Engineer: The target is a cysteine-rich CPCC domain-containing protein from Cellulomonas: MAGAYGWTTAPDADACRVCGWDLGEPGWTQEPQYVICPCCGAEAGVDDLDERMARAYLIRWIAGGGRWFAAAERPARWSLTSHLSRVGLSVSRAEFPRS

The starting binder is a nanobody, numbered sequentially rather than by an antibody scheme: QVQLVESGGGLVQAGDSLRLSCAASGRTSSIKFMGWFRQALGKEREFVAVINWYSGETYYTDSVKGRFTISRDNAKNTVYLQMNSLKPEDTAVYYCARVRGPFPSLSDLLDLADYWGQGTQVTVSS

Where do they meet?

Analyst: The site includes a target helix carrying Tyr57, Arg60, Trp61 and Ala63, strand residues Gly41 and Glu43, and loop residues Asp47, Arg67 and Phe69. In the binder's CDR3, Pro102 and Pro104 rest against the helix. Lys32 and Phe33 of CDR1 and Asn52 and Tyr54 of CDR2 gather around Phe69. Salt bridges join binder Arg27, Lys32 and Glu57 to target Glu43, Asp47 and Arg67, respectively. Every structure and outcome here comes from a prediction model, with no binding measured.

Engineer: Each mutant is compared with the parent sequence, the best design up to that point. What does Pro102 to Val in CDR3 do?

Analyst: It ranks far worse. Pro102 nestles against target Tyr57, Arg60 and Trp61, but with valine the model cannot place the binder reliably. Both side chains are small and nonpolar, so the likely loss is proline's ring, which restrains the backbone and fits well against aromatic faces.

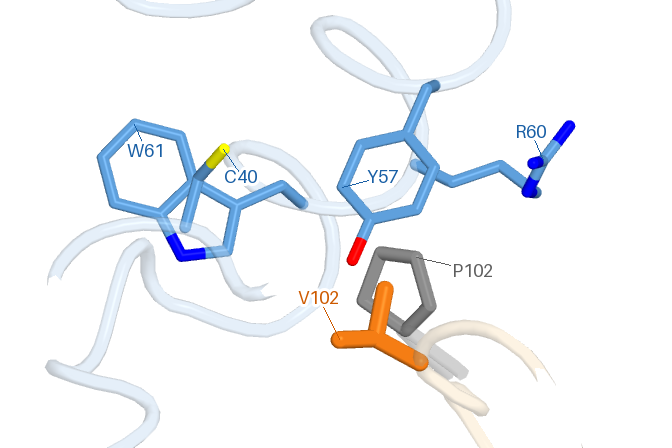
Binder Pro102 to Val near target Tyr57, Arg60 and Trp61, with the old side chain gray, the new one orange and target residues blue. In every panel, a dashed line is a polar contact in that particular model; the discussion ignores those that don't recur across predictions.

Engineer: And Arg27 to Leu in CDR1?

Analyst: That is predicted to boost binding greatly, and it becomes the parent sequence. The salt bridge to target Glu43 disappears, and leucine finds no lasting partner. Elsewhere, binder Tyr54 gains a hydrogen bond to target Glu73, and the Pro102 backbone gains one to Arg60. Perhaps releasing the bridge lets the binder settle better, since leucine's own contacts explain nothing.

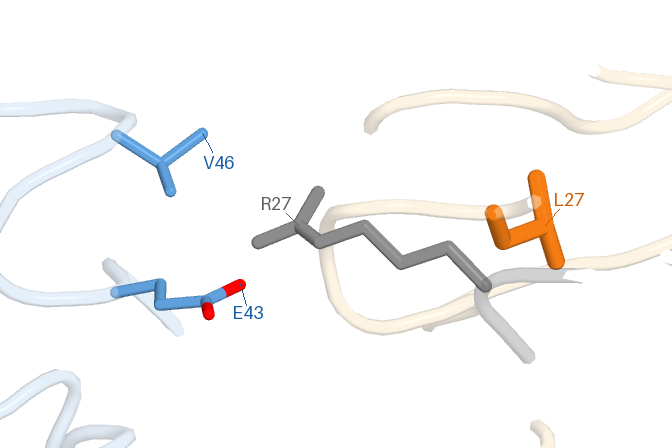
Arg27 to Leu, with target Glu43 and Val46.

Engineer: What about Phe33 to Met, Asn52 to Val, Pro104 to Ile and Leu112 to Trp together?

Analyst: The mutant ranks much worse, with no dependable binding geometry. In the parent sequence, Phe33 and Asn52 both lie against target Phe69, and Asn52 hydrogen-bonds to its backbone, which valine's side chain cannot do. In CDR3, Pro104 meets Arg60 and Ala63, while Leu112 only grazes Arg60. No single mutation can be blamed.

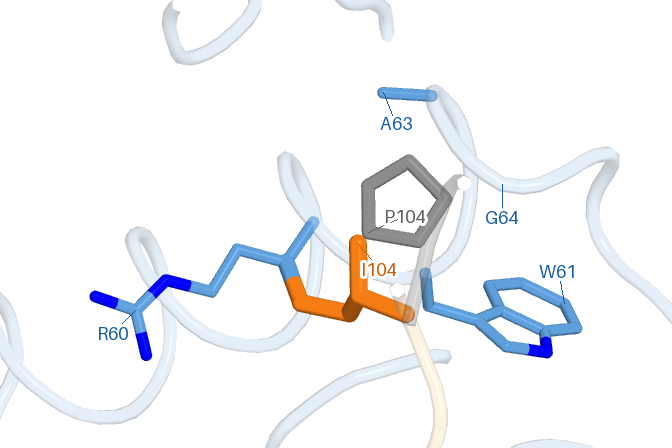
Pro104 to Ile, with target Arg60, Trp61, Ala63 and Gly64.

Engineer: Suppose we combine Ser29 to Arg, Ser55 to Asn, Pro104 to Arg and Leu112 to Ala.

Analyst: Predicted binding diminishes sharply, and no convincing complex emerges. Ser29 in CDR1, Ser55 in CDR2 and Leu112 had only glancing contacts. Arginine at 104 would bring a positive charge beside target Arg60, a plausible problem, though the mutations are not separated.

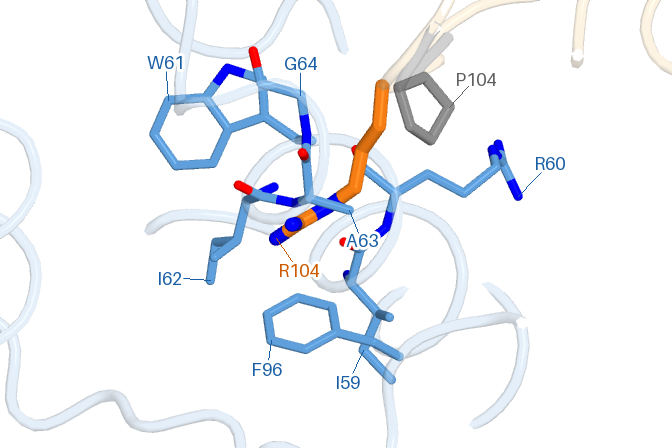
Pro104 to Arg, laid onto the earlier design's pose, with target Arg60, Ala63 and Gly64.

Engineer: How about Ser30 to His, Asn52 to Val, Glu57 to Trp and Pro104 to Tyr?

Analyst: This set ranks far worse, leaving the binder's position uncertain. It replaces Ser30 in CDR1, which hydrogen-bonds to target Glu43, and removes the Asn52 bond to Phe69. It also puts bulky rings where Glu57 brushes Arg67 and Pro104 meets the helix. Lost bonds or crowding could each contribute.

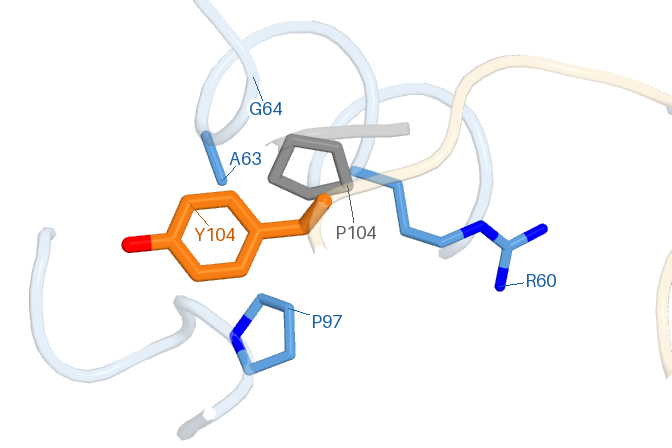
Pro104 to Tyr, with target Arg60, Ala63, Gly64 and Pro97.

Engineer: What happens with Phe33 to Tyr and Gly101 to Ala?

Analyst: The pair ranks worse. Tyr33 keeps the packing on target Phe69. In CDR3, where glycine only skimmed Tyr57 and Arg60, Ala101 reaches Phe69 and bonds to Arg60 through its backbone. Binder Lys32 also picks up target Ile36. However, Pro102 loses its bond to Arg60, and binder Arg100 loses a salt bridge to Asp47. The exchange suggests an unfavorable shift in CDR3.

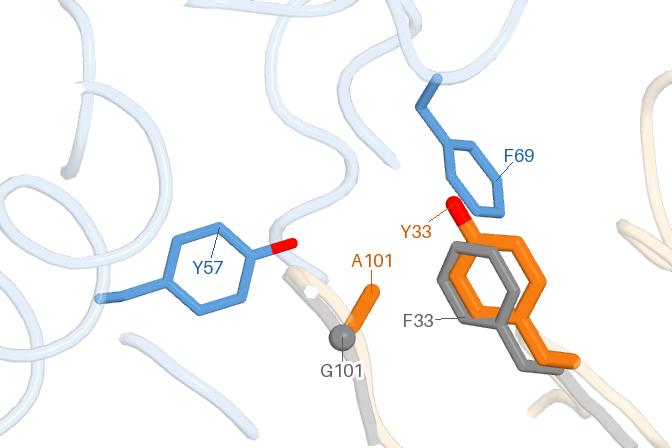
Gly101 to Ala and Phe33 to Tyr, with target Tyr57 and Phe69.

Engineer: And Phe103 to Trp with Pro104 to Ile, both in CDR3?

Analyst: Together they rank better and are carried forward. Tryptophan, like phenylalanine, makes only slight contact with target Gly64. Position 104 moves from Arg60 and Ala63 to Ala63, Gly64 and Pro97, a compact nonpolar patch that should suit a branched hydrocarbon. That makes isoleucine the likelier contributor, although it is not tested alone.

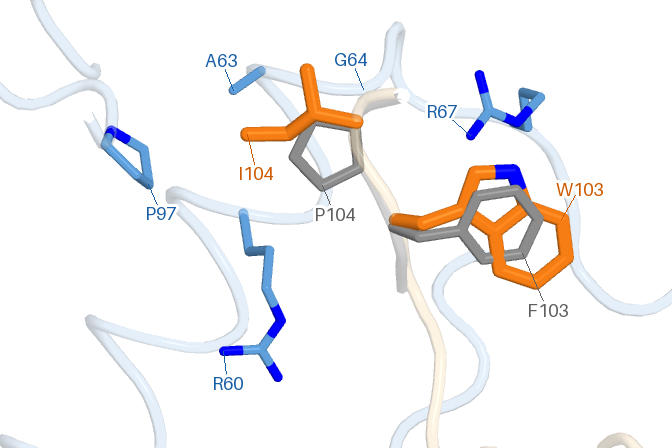
Pro104 to Ile and Phe103 to Trp, with target Arg60, Ala63, Gly64 and Pro97.

Engineer: What comes of Phe33 to Gln plus Pro102 to Ile?

Analyst: They are predicted to diminish binding severely, and the model settles on no clear arrangement. Glutamine removes an aromatic partner of target Phe69, while isoleucine replaces the ring against Tyr57, Arg60 and Trp61. The second change echoes the valine mutant, but either could be responsible.

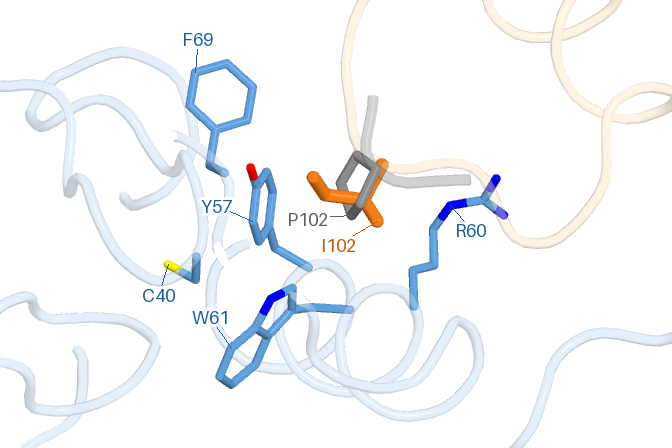
Pro102 to Ile, with target Tyr57, Arg60 and Trp61.

Engineer: Take Phe33 to Asp with Tyr54 to Phe.

Analyst: That mutant ranks far worse and has no trustworthy pose. Tyr54 lay against target Phe69 and Ala70 and bonded to Glu73, and phenylalanine lacks the hydroxyl for that bond. Aspartate at 33 would put a charge against the nonpolar Phe69 ring, which I suspect costs more.

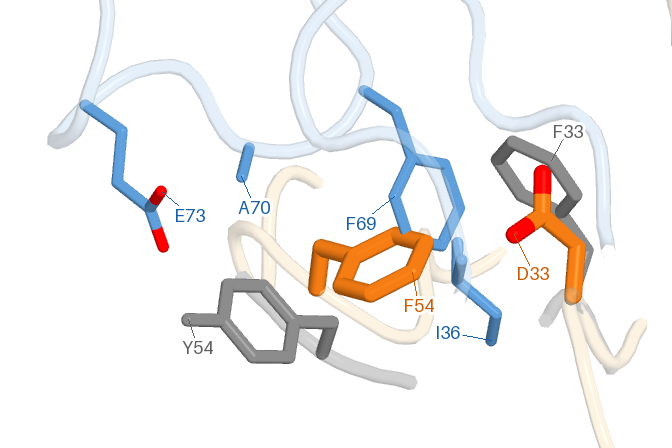
Tyr54 to Phe and Phe33 to Asp, laid onto the earlier design's pose, with target Phe69, Ala70 and Glu73.

Engineer: What does Asp108 to Glu in CDR3 do by itself?

Analyst: The ranking is essentially unchanged, so the parent sequence stays. Aspartate had no consistent target contact, whereas the longer glutamate forms a salt bridge with Arg60. Such a bridge may barely repay the cost of shedding water and ordering a flexible side chain.

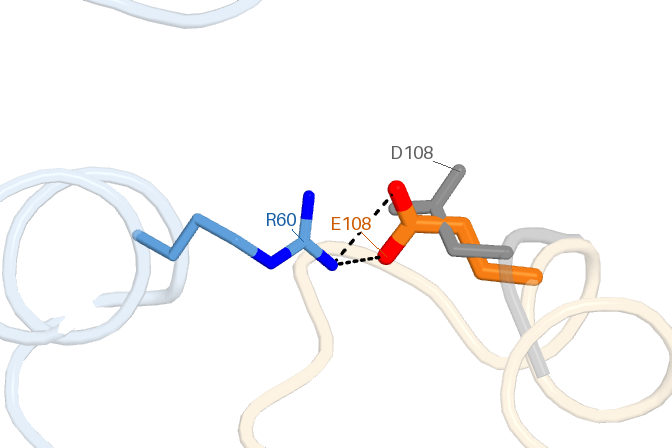
Asp108 to Glu, with target Arg60.

Engineer: And Ser29 to Met with Asn52 to Phe?

Analyst: Expected binding diminishes steeply, with no reliable placement. Ser29 only brushed target Glu43 and Val46, but Asn52 both packed against Phe69 and bonded to its backbone. Phenylalanine is larger and cannot make that bond, so position 52 is the stronger suspect.

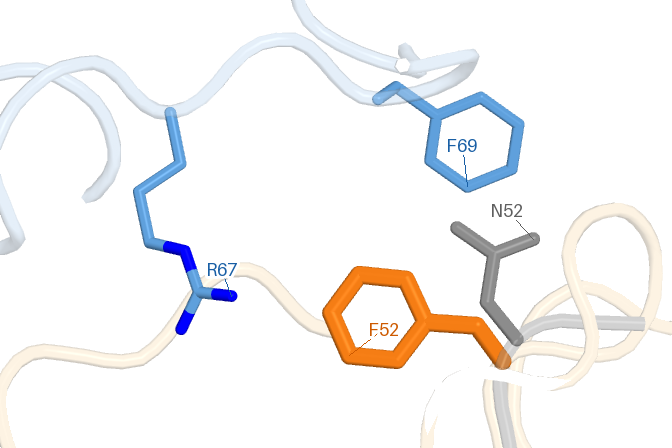
Asn52 to Phe, with target Arg67 and Phe69.

Engineer: How does Ser30 to Lys with Asn52 to Asp fare?

Analyst: Far worse in rank, and the complex is again uncertain. Ser30 sat against target Ile36 with a backbone bond to Glu43, and lysine may be too long there. Aspartate keeps asparagine's shape but lacks its amide donor, so it would poorly serve a backbone carbonyl at Phe69. Either explanation remains possible.

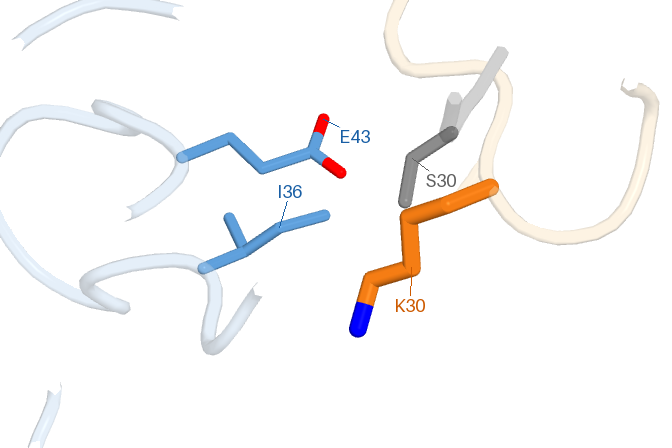
Ser30 to Lys, laid onto the earlier design's pose, with target Ile36 and Glu43.

Engineer: Consider Phe33 to Tyr, Tyr54 to Glu, Asp108 to Glu and Leu109 to Phe.

Analyst: This combination ranks better and becomes the parent sequence. Tyr33 stays on target Phe69, and Glu108 bridges to Arg60. Glu54 still lies against Phe69 and Ala70, but trades the hydrogen bond to Glu73 for a nearby like charge. Position 109 in CDR3 has no lasting target contact before or after.

Binder Arg100 loses its bridge to Asp47, while Trp103 now packs against target Arg67, and Ile104 adds packing on Arg60 and a backbone bond to Arg67. A closer CDR3 fit may outweigh the losses, but no one mutation earns the credit.

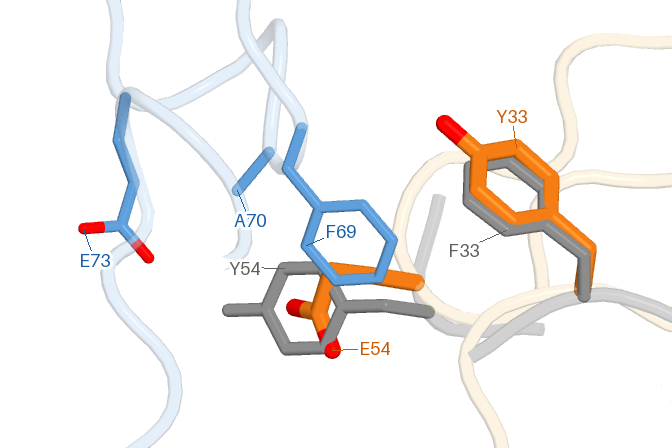
Tyr54 to Glu and Phe33 to Tyr, with target Phe69, Ala70 and Glu73.

Engineer: What about Ser55 to Asp and Pro102 to Leu?

Analyst: The mutant ranks much worse. Asp55 turns a faint contact into a hydrogen bond with the target's Ala71 backbone. Leu102 still meets Tyr57, Arg60 and Trp61, but the backbone bond to Arg60 is gone. Nearby Ile104 loses Ala63, Pro97 and its bond to Arg67. This suggests that proline holds the neighboring loop in shape as well as filling space.

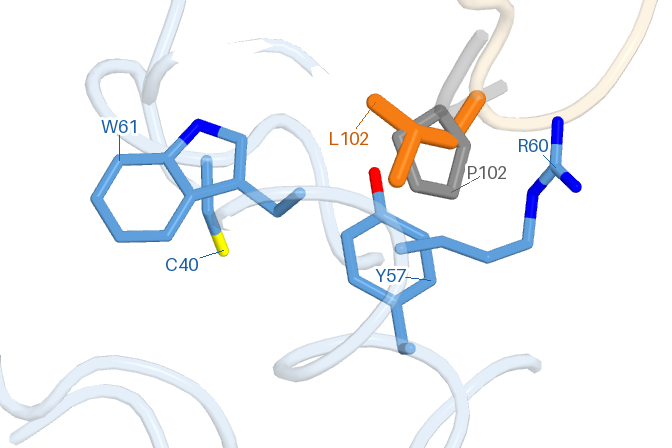
Pro102 to Leu, with target Tyr57, Arg60 and Trp61.

Engineer: And Gly101 to Asn alone?

Analyst: A large drop in binding is predicted, with no credible pose. Glycine only grazed target Tyr57, so lost contacts hardly explain it. The loop probably needs glycine's small size or backbone freedom, which would also fit the earlier mutant carrying alanine.

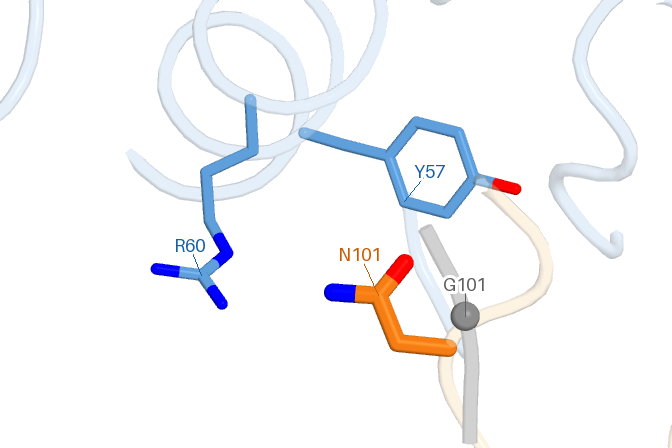
Gly101 to Asn, with target Tyr57 and Arg60.

Engineer: What if we revert Trp103 to Phe and Glu108 to Asp?

Analyst: The two designs rank about level, and the parent sequence is kept. Phe103 retains the packing and backbone bond with target Arg67, and in this setting Asp108 also reaches Arg60. Binder Ser30 gains a hydrogen bond to Glu43, while Ile104 loses its packing on Arg60. Either ring and either acid appear adequate.

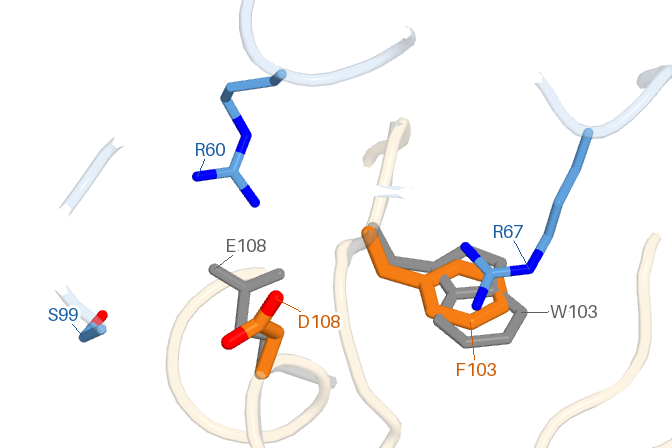
Trp103 to Phe and Glu108 to Asp, with target Arg60 and Arg67.

Engineer: And Pro102 to Glu with Trp103 to Tyr?

Analyst: That pairing ranks far worse, and the model cannot dock it with confidence. Tyrosine keeps an aromatic ring at the position facing target Arg67. Glutamate might seem a match for Arg60, but it replaces proline with a flexible, charged chain beside Tyr57 and Trp61. Given the other mutants at 102, that is the likelier cause.

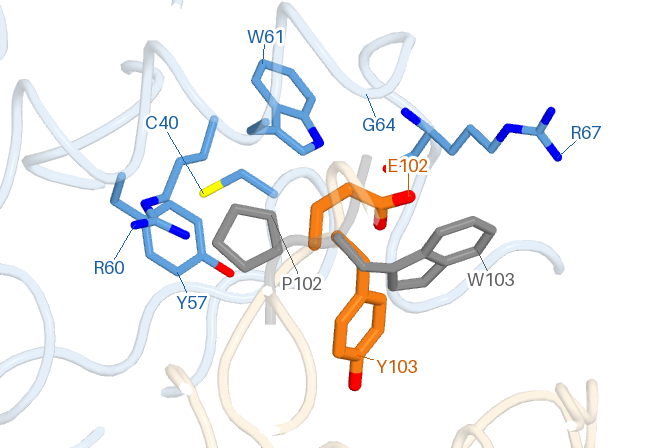
Pro102 to Glu and Trp103 to Tyr, with target Tyr57, Arg60, Trp61 and Arg67.

Engineer: Which design comes out on top?

Analyst: The one carrying Leu27, Tyr33, Glu54, Trp103, Ile104, Glu108 and Phe109. It ranks far better than the start, and its predicted interface is confident: QVQLVESGGGLVQAGDSLRLSCAASGLTSSIKYMGWFRQALGKEREFVAVINWESGETYYTDSVKGRFTISRDNAKNTVYLQMNSLKPEDTAVYYCARVRGPWISLSEFLDLADYWGQGTQVTVSS

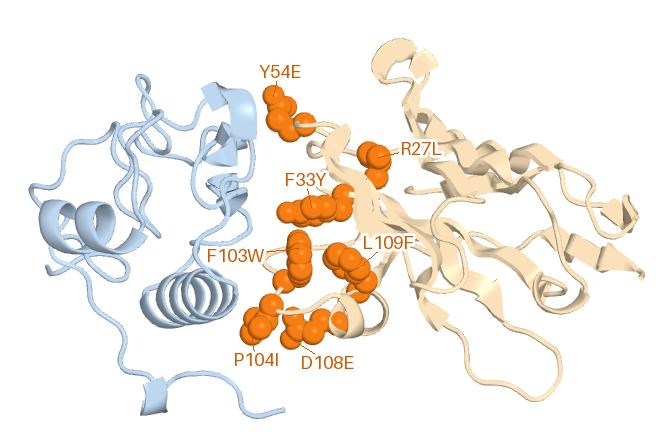
The final complex, with the target pale blue, the binder pale orange and side chains that differ from the start as orange spheres.

Engineer: So what does this target want from a binder?

Analyst: The predictions favor a grip on both the helix and Phe69. At the helix, keep the binder's Gly101 and Pro102, since replacing either, even alone, ranks far worse. Follow them with an aromatic at 103 against target Arg67, and isoleucine at 104 for Ala63, Gly64 and Pro97. An acid at 108 can pair with Arg60, though that bridge alone adds little.

Around Phe69, the favored designs have phenylalanine or tyrosine at binder position 33 and asparagine at 52, while 54 can be tyrosine or, in the final combination, glutamate. They also retain Ser30 beside target Ile36, and Lys32, which bonds to Gly41 and Asp47 but is never varied. At 27, leucine is favored over arginine despite the lost salt bridge.

On weaker evidence from combined mutations, avoid nonaromatic residues at 33, replacements for Asn52, large side chains at 30, and arginine or tyrosine at 104.